# A minibinder against a Bifidobacterium MFS transporter

Target, an MFS transporter from Bifidobacterium: MPPSIAQPRPMRRADREVTPPEEIEEILRDCDDVCVAYQDAQGLTIVPVNFAYVADFTQRPHRLRLFAHSALEGRKIDAIRTAANALPVAFEMDCDARIHTGRTPCATTTEFRSLIGTGTASLVEDDEEKIAALRLLLEQCAGMPDAPLLPRQVSKVAVWRIDSTEFTAKRHPAPPIRCE

Starting binder: MRLLYSSKATLLLPRVDAREIVRGARRLYRRILELAKVDPDRPLRVVVDVEVRPAPRGVRVRIRVRLYEA

Here is the predicted structure of the unmutated complex.
């Protein structure tokens, strides 16, 4: 088996999969968790995390930053450090899943919206950015905007982010109505 | 209008409170500027959306801030 080609699958044309920023933003708004896939010395793994986001549509390609926090040590933190603070990752989030039963069990489908992409995971090393990201995470995930963040508390958590310029939105609509 | 930046926040409140919602929107706006490193002198149109839903001990308020080209 030849070595795998380490290139992402290109989009066929720029106008395909070009989703308006508003549609991307609606998915980010409605999702609370993101699944992040990465590979390390122990193999391939996937971790679900709560996230905060800032989407940046000022240029093409569009840029997405996802922030998460964790303990100072652990498998994913080790993976990021081993990758020189630039761990390749894939991520997926979905929302609004609805099941549509068909006439047979095999005709059952699921309507949902999803955002799938690839990017780079890194530890947030700048103290001002780390504090800003923690504030955002508290606001987005816990609803605690005024919780004090003392330097001792900040030093006890890791903050990491995913930077992405390759992501696509998908909508799996309800199946068409069949006569009979 | 061209959408430039967006983010969201959640508040858990014992009841609907307009002052807390406005405070939440302003905090979120500042976080976007900080984290996206937005030029503070760049003219922007700010759109704030608020969704309120029941929660066991009050209300859950979702705030969305979208920044558009002025």
């Amino acid at each position: 088996m030849p070595p795998s080609i380490a290139q992402p699958r290109p989009m066929r044309r720029a106008d395909r999969e070009v989703t308006p920023p508003e549609e991307i933003e609606e998915i980010l708004r409605d999702c609370d968790d993101v699944c992040v896939a990465y590979q390390d010395a122990q193999g391939l793994t996937i971790v679900p995390v709560n996230f905060a986001y800032v989407a940046d549509f000022t240029q093409r390609p569009h840029r997405l930053r996802l922030f998460a926090h964790s303990a100072l040590e652990g498998r994913k933190i080790d993976a990021i450090r081993t990758a020189a603070n630039a761990l390749p990752v894939a991520f997926e989030m979905d929302c609004d899943a609805r099941i549509h039963t068909g006439r047979t069990p095999c005709a059952t489908t699921t309507e949902f919206r999803s955002l799938i992409g690839t990017g780079t995971a890194s530890l947030v090393e700048d103290d001002e950015e780390k504090i800003a990201a923690l504030r955002l995470l508290l606001e987005q995930c816990a609803g605690m905007p005024d919780a004090p963040l003392l330097p001792r508390q900040v030093s006890k958590v890791a903050v990491w982010r995913i930077d992405s310029t390759e992501f696509t939105a998908k909508r799996h609509p309800a199946p068409p109505i069949r006569c009979e | 209008m061209r959408l430039l930046y967006s983010s969201k926040a959640t508040l858990l409140l014992p009841r609907v409170d307009a002052r807390e919602i406005v405070r939440g929107a302003r905090r979120l706006y500042r976080r976007i500027l900080e984290l996206a490193k937005v030029d503070p002198d760049r003219p922007l149109r700010v759109v704030v959306d608020v969704e309120v839903r029941p929660a066991p001990r009050g209300v859950r308020v979702r705030i969305r801030v979208r920044l558009y080209e002025a």

All structures and binding changes were computed by prediction, and none was measured in the lab.

## The binder's first strand and helix

The first mutant combined p.Ser6Asn and p.Arg23Pro. In the template, initially the starting binder, Ser6 lay against target Glu25 and paired its backbone with target Ala55, while Arg23 had no lasting contact. What the substitutions produced was weaker predicted binding. No reliable complex emerged. Proline may have disrupted the helix, though Asn6 could also have contributed.

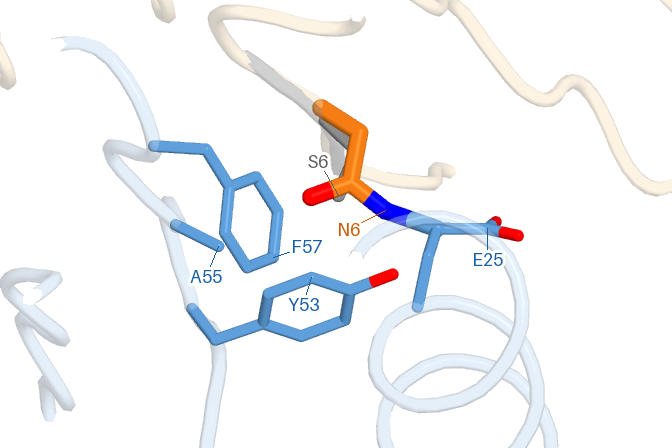
Binder p.Ser6Asn with target Glu25, Tyr53, Ala55 and Phe57; the old side chain is gray, the new one orange and the target's residues blue. Throughout, dashed lines are the polar contacts of just the one model drawn; some don't hold up in repeat predictions, and the text doesn't count them.

Next came p.Leu35Phe and p.Arg62Lys. Binder Leu35 nestled among target Val54, Phe67, Ala132, Ala133 and Leu136, while Arg62 bonded to target Asp30 and the Arg29 backbone. The pair strongly disfavored predicted binding. The binder's placement became uncertain; a ring may have overfilled the hydrophobic patch, or lysine may have replaced arginine poorly.

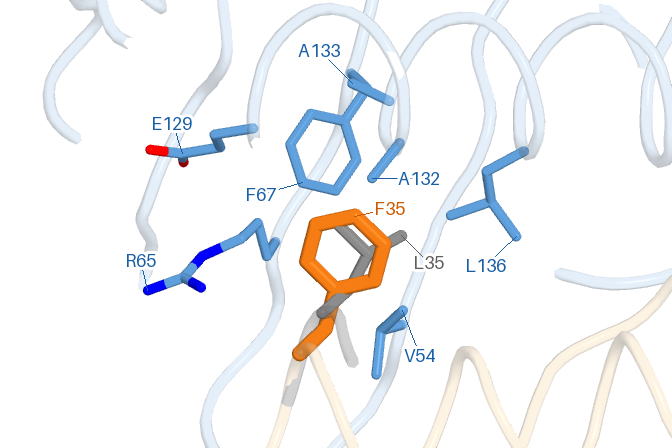
Binder p.Leu35Phe with target Val54, Phe67, Ala132, Ala133 and Leu136.

Near the binder's N-terminus, p.Leu3Met and p.Tyr5Asn replaced a leucine touching target Pro21, Glu22, Glu25 and Phe57 and a tyrosine touching target Asp56 and Thr58. With these in place, the modelled target was engaged worse than by the template. No dependable pose remained, possibly because either change loosened the packing here.

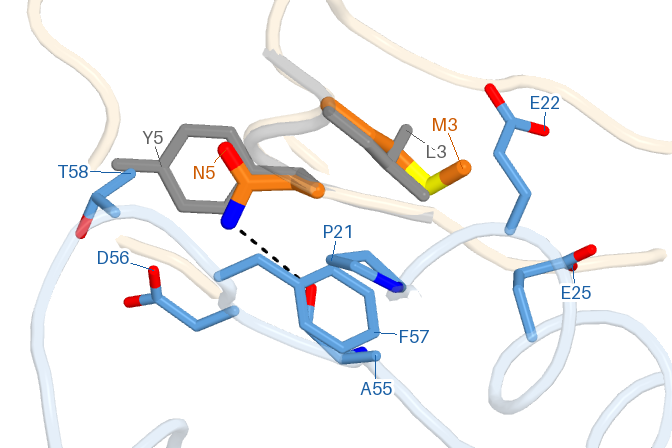
Binder p.Leu3Met and p.Tyr5Asn with target Pro21, Glu22, Asp56, Phe57 and Thr58.

Another mutant joined p.Lys8Arg to p.Leu35Phe at the hydrophobic patch. Binder Lys8 touched target Tyr53 and Gln140, formed a salt bridge with Asp32 and hydrogen-bonded to the Arg29 and Cys31 backbones. This binder underperformed the template in predicted binding. Its pose was unresolved. Phe35 again came under suspicion, although it was never tested alone.

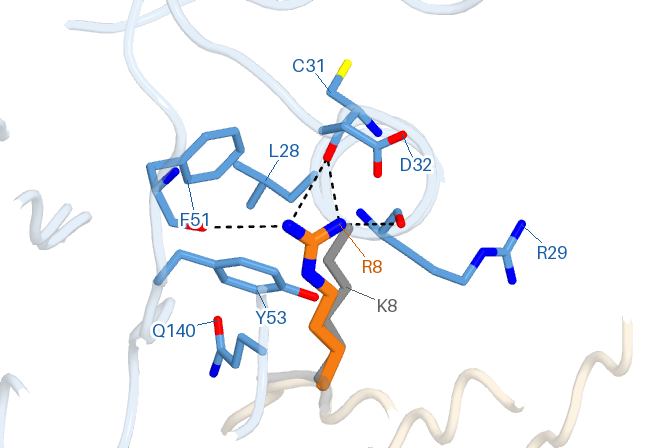
Binder p.Lys8Arg with target Arg29, Cys31, Asp32, Tyr53 and Gln140.

The helix then received p.Arg27Lys and p.Leu28Met. Binder Arg27 formed salt bridges with target Glu139 and Asp146 and rested on Pro145, while Leu28 grazed target Leu136 and Glu139. In predicted binding, the pair made the binder inferior to the template. With no trustworthy complex to inspect, such conservative changes offered no clear explanation.

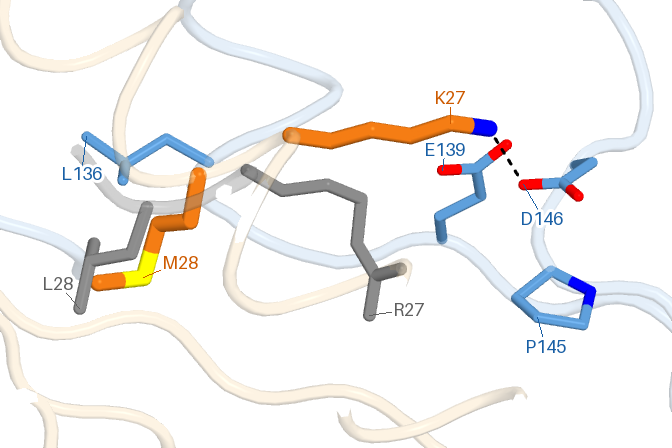
Binder p.Arg27Lys and p.Leu28Met with target Leu136, Glu139, Pro145 and Asp146.

The substitutions p.Ala9Gln and p.Leu35Ile altered binder Ala9, which touched target Glu139, and Leu35, which covered the patch around target Phe67. What they produced was weaker computed binding. The binder could not be placed with confidence. Isoleucine branches nearer the backbone and may have fitted poorly, or polar glutamine may have been unsuitable.

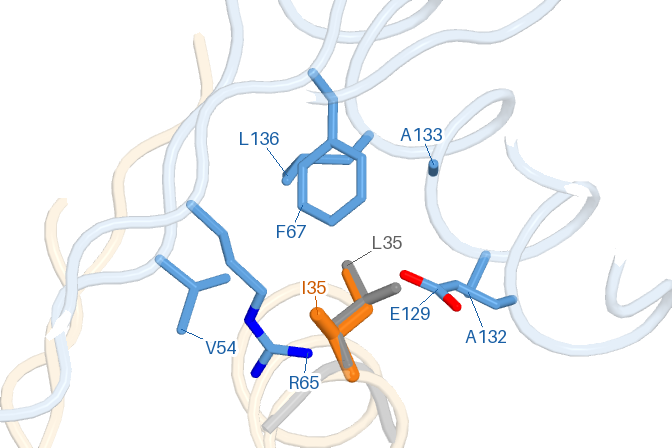
Binder p.Leu35Ile with target Val54, Phe67, Ala132, Ala133 and Leu136.

Then p.Tyr5Leu and p.Arg27Glu replaced the binder's ring over target Asp56 and Thr58 and its positive charge beside target Glu139 and Asp146. Their influence on predicted binding was roughly neutral. Leu5 kept the tyrosine's contacts, whereas Glu27 lost the salt bridges and only brushed target Glu139. Apparently neither the ring nor those bridges were essential.

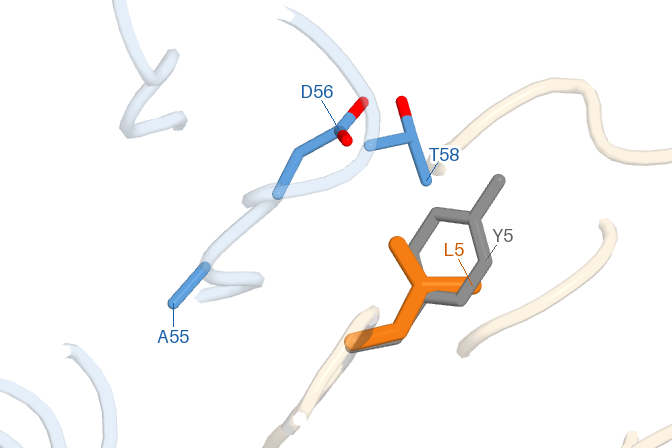
Binder p.Tyr5Leu with target Ala55, Asp56 and Thr58.

In the helix, p.Arg23Lys and p.Ile32Val changed an arginine without a stable partner and an isoleucine that skimmed target Val54. With them in place, the target was expected to be engaged worse than by the template. No convincing pose appeared. The sparse original contacts did not explain this, though valine may have weakened the binder's own core.

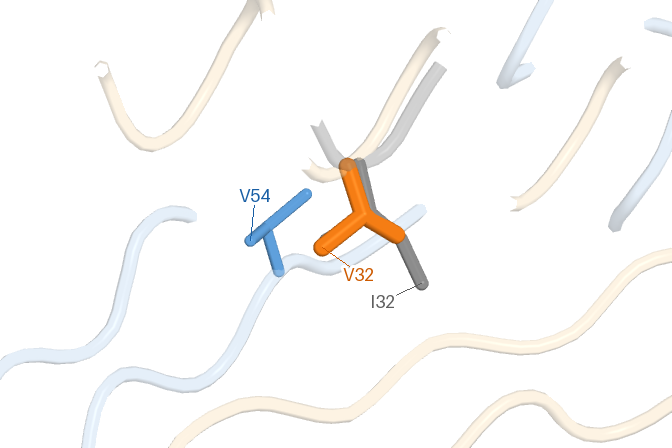
Binder p.Ile32Val with target Val54.

## The strand beside target Tyr53, Leu136 and Thr58

The neighboring substitutions p.Lys8Ala and p.Ala9Trp removed binder Lys8's polar links to target Arg29, Cys31 and Asp32 and enlarged the residue touching target Glu139. This binder far outperformed the template in predicted binding and became the new template. Ala8 rested on target Tyr53, Trp9 spread over Arg135, Leu136 and Glu139, and binder Arg66 gained a salt bridge to target Glu26. Binder Thr10 lost its backbone pairing with target Glu139. Relief of crowding at position 8, hydrophobic burial at position 9, or both could explain the gain.

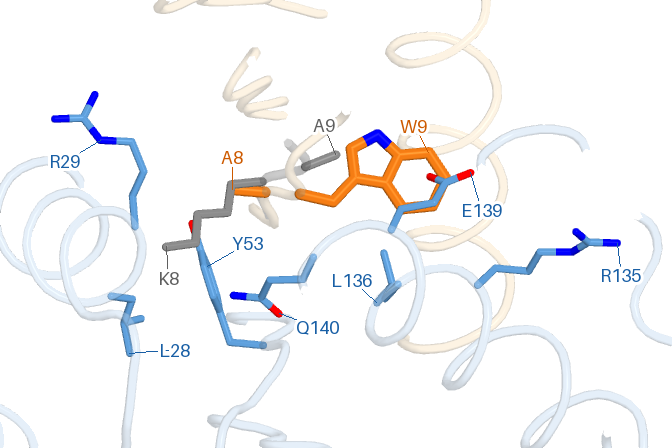
Binder p.Lys8Ala and p.Ala9Trp with target Arg29, Tyr53, Arg135, Leu136 and Glu139.

On this template, p.Tyr5Ile and p.Arg31His altered the tyrosine over target Asp56 and Thr58 and an arginine lying along target Ala132, Arg135 and Leu136. The pair made the binder far inferior in modelled binding. Ile5 retained its partners, but His31 reached only target Arg135, and binder Leu35 lost target Ala133. Poorer coverage of that target helix was a plausible cause, although Ile5 could not be excluded.

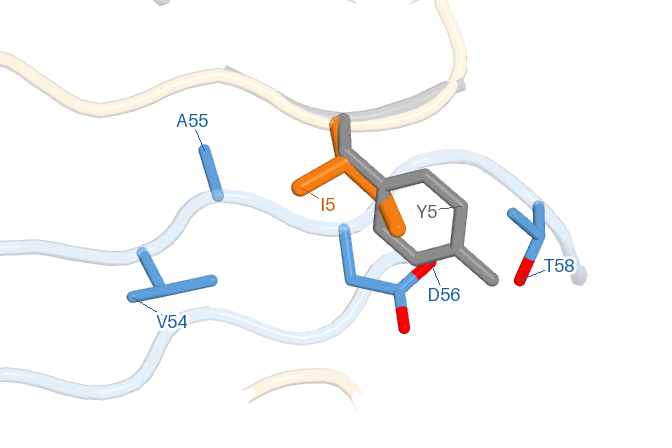
Binder p.Tyr5Ile with target Val54, Ala55, Asp56 and Thr58.

The following mutant carried p.Arg2Leu and p.Trp9Val. Binder Arg2 hydrogen-bonded to the target Thr58 backbone, and Trp9 covered target Arg135, Leu136 and Glu139. What these produced was essentially unaltered predicted binding. Leu2 held no persistent contact, while Val9 still met target Leu136. A modest hydrophobic side chain therefore seemed sufficient at position 9.

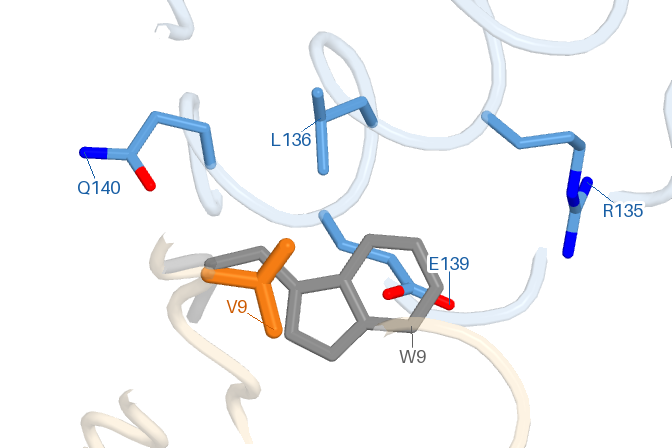
Binder p.Trp9Val with target Arg135, Leu136, Glu139 and Gln140.

## The margins of the interface

The substitutions p.Leu12Glu and p.Val22Glu replaced binder Leu12, which grazed target Gly143, and binder Val22, which had no regular partner. They favored predicted binding and were carried into the template. Binder Glu12 only brushed target Gln140 and Ala142, and binder Glu22 stayed clear, although Ser6 gained a hydrogen bond to target Glu25. The new side chains' contacts did not explain the gain; perhaps the acids balanced the arginine-rich binder's charge.

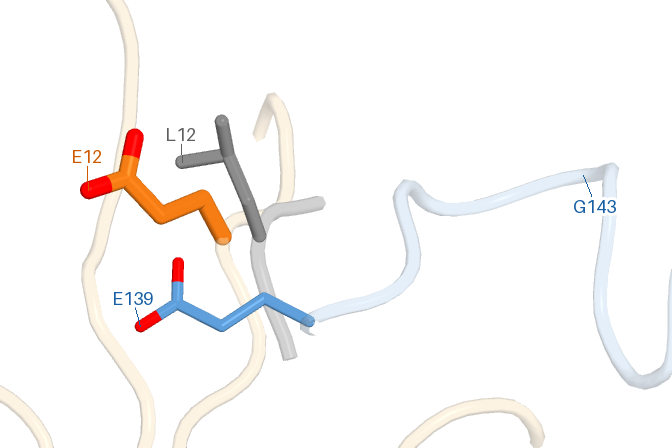
Binder p.Leu12Glu with target Glu139 and Gly143.

Next, p.Arg2Lys and p.Glu34Lys changed the binder's hydrogen-bond donor to target Thr58 and a glutamate resting on target Ala132. With them in place, the modelled target was engaged about as well as by the template. Lys2 kept only a glancing contact, while Lys34 stayed on target Ala132 and added a salt bridge to Glu128. Such a bridge may be worth little when exposed to water.

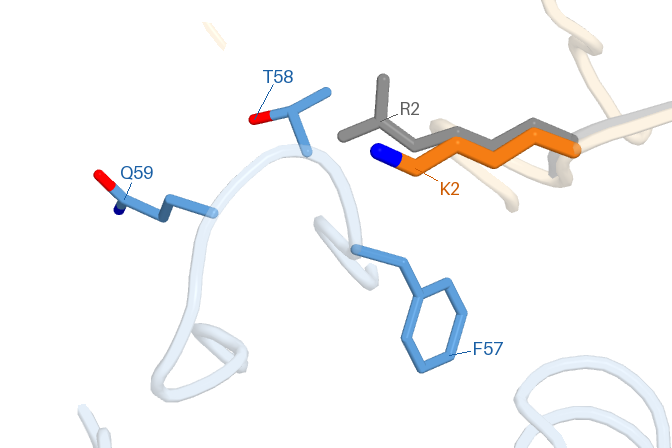
Binder p.Arg2Lys with target Phe57, Thr58 and Gln59.

Methionines entered through p.Leu3Met and p.Trp9Met, where binder Leu3 touched target Pro21, Glu22 and Phe57 and Trp9 touched target Leu136. This binder underperformed the template in computed binding. Met3 lost target Pro21, and Met9 lay against Glu139 instead of Leu136. Either loss of nonpolar packing could have mattered, the latter being consistent with the tolerated valine, which had kept Leu136.

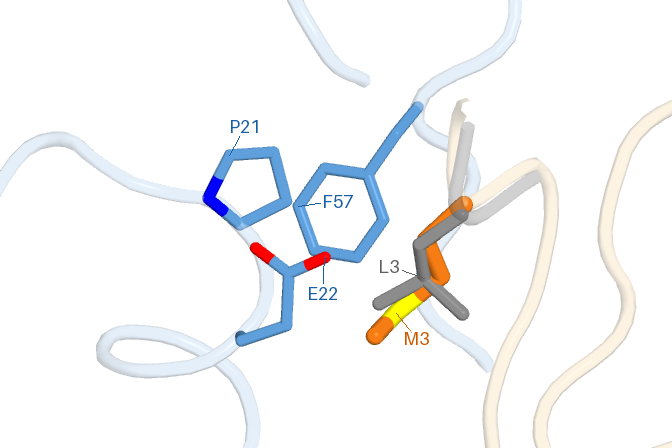
Binder p.Leu3Met with target Pro21, Glu22 and Phe57.

## The sheet facing target Arg29 and Tyr53

Another mutant combined p.Arg30Glu and p.Arg64Thr. Binder Arg30 had no sustained contact, while Arg64 formed a salt bridge with target Glu25 but also pressed against the like-charged target Arg29. In predicted binding, the pair made the binder superior to the template, which it replaced. Binder Glu30 remained off the interface, and Thr64 touched target Arg29 without a charge. Reduced repulsion may have outweighed the lost bridge, though binder Arg66 now lay near target Arg29 and Glu30 may have helped indirectly.

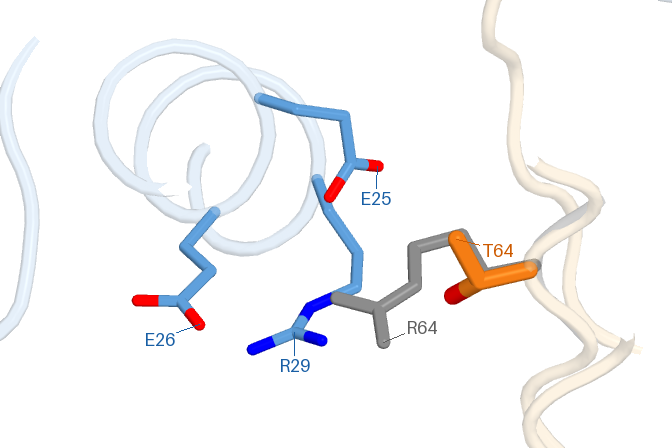
Binder p.Arg64Thr with target Glu25, Glu26 and Arg29.

Then came p.Ser7Phe and p.Asp49Glu. Binder Ser7 hydrogen-bonded to the target Tyr53 backbone and touched Val54, while Asp49 formed a salt bridge with target Arg29. What they produced was much weaker predicted binding. No credible pose survived. Phenylalanine lacks serine's hydroxyl and probably crowded the paired strands, though the longer acid may also have interfered.

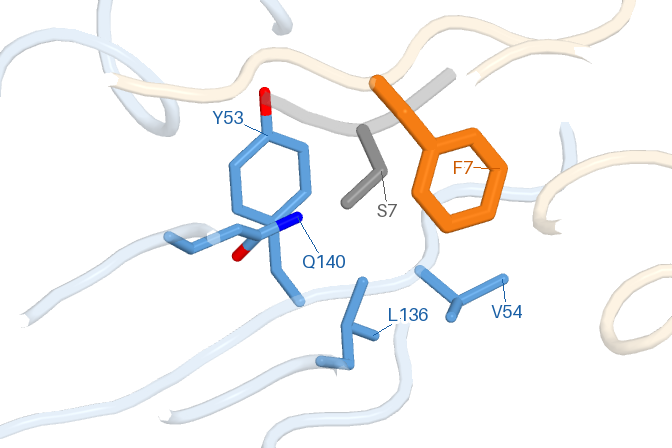
Binder p.Ser7Phe with target Tyr53, Val54, Leu136 and Gln140.

The pair p.Ser7Trp and p.Trp9Asp replaced that same serine beside target Tyr53 and the tryptophan lying on target Leu136, Glu139 and Gln140. It heavily disfavored modelled binding. The complex was again ill-defined. A bulky ring at position 7, or an acid near hydrophobic target Leu136 and acidic Glu139, could each account for this.

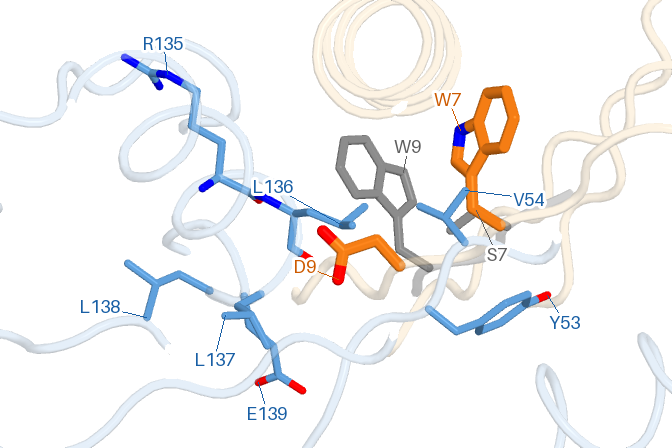
Binder p.Ser7Trp and p.Trp9Asp with target Tyr53, Val54, Leu136 and Glu139.

The substitutions p.Arg62Tyr and p.Thr64Ile changed binder residues that rested on target Arg29, with Arg62 also bridging to target Asp30. With these in place, the target was predicted to be engaged about as well as by the template. Tyr62 and Ile64 still met target Arg29, but the salt bridges from binder positions 62 and 49 disappeared. Less repulsion may have offset those losses.

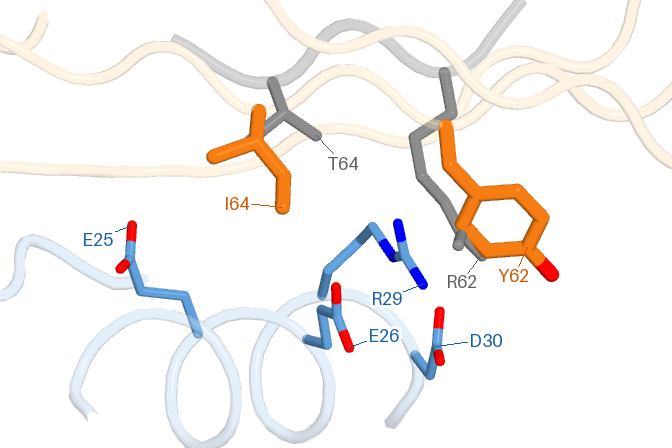
Binder p.Arg62Tyr and p.Thr64Ile with target Glu25, Glu26, Arg29 and Asp30.

## The complete interface

The best design overall carried p.Lys8Ala, p.Ala9Trp, p.Leu12Glu, p.Val22Glu, p.Arg30Glu and p.Arg64Thr. It was predicted to bind far better than the starting binder, with a confidently modelled interface.

Final binder: MRLLYSSAWTLELPRVDAREIERGARRLYERILELAKVDPDRPLRVVVDVEVRPAPRGVRVRITVRLYEA

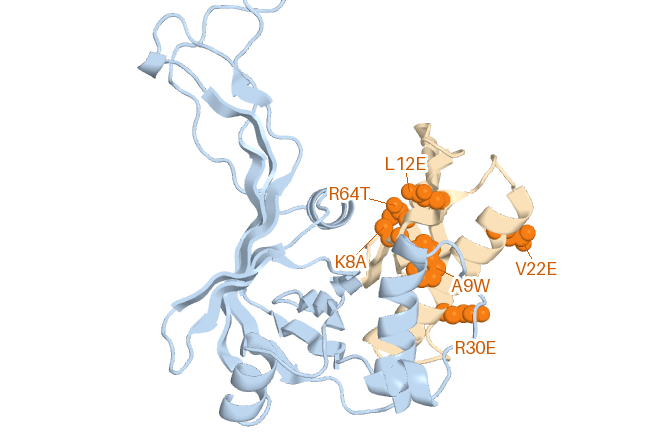
The final complex, with the target pale blue, the binder pale orange and side chains that differ from the start as orange spheres.

Because substitutions came in pairs, the preferences at single positions remained inferences. The predictions favored a binder strand running along target residues 53 to 58, held by the backbones of Leu4 and Ser6. They favored small Ser7 and Ala8 beside target Tyr53, and tryptophan or valine at position 9 against target Leu136. Binder Leu3 suited target Pro21 and Phe57, and tyrosine or leucine served at position 5.

On the binder's helix, the predictions favored keeping Leu35 in the patch around target Phe67 and the long Arg31 across target Ala132, Arg135 and Leu136. Facing target Arg29, they favored an uncharged residue at position 64. Acids at peripheral binder positions 12, 22 and 30 accompanied gains, while positions 2, 34 and 62 tolerated change.

The choices to avoid, as far as the predictions showed, were aromatic rings at binder position 7, an acid at 9, methionine at 3, proline in the helix and replacements for Leu35. Overall, well-fitted packing appeared to matter more to this target than any single salt bridge.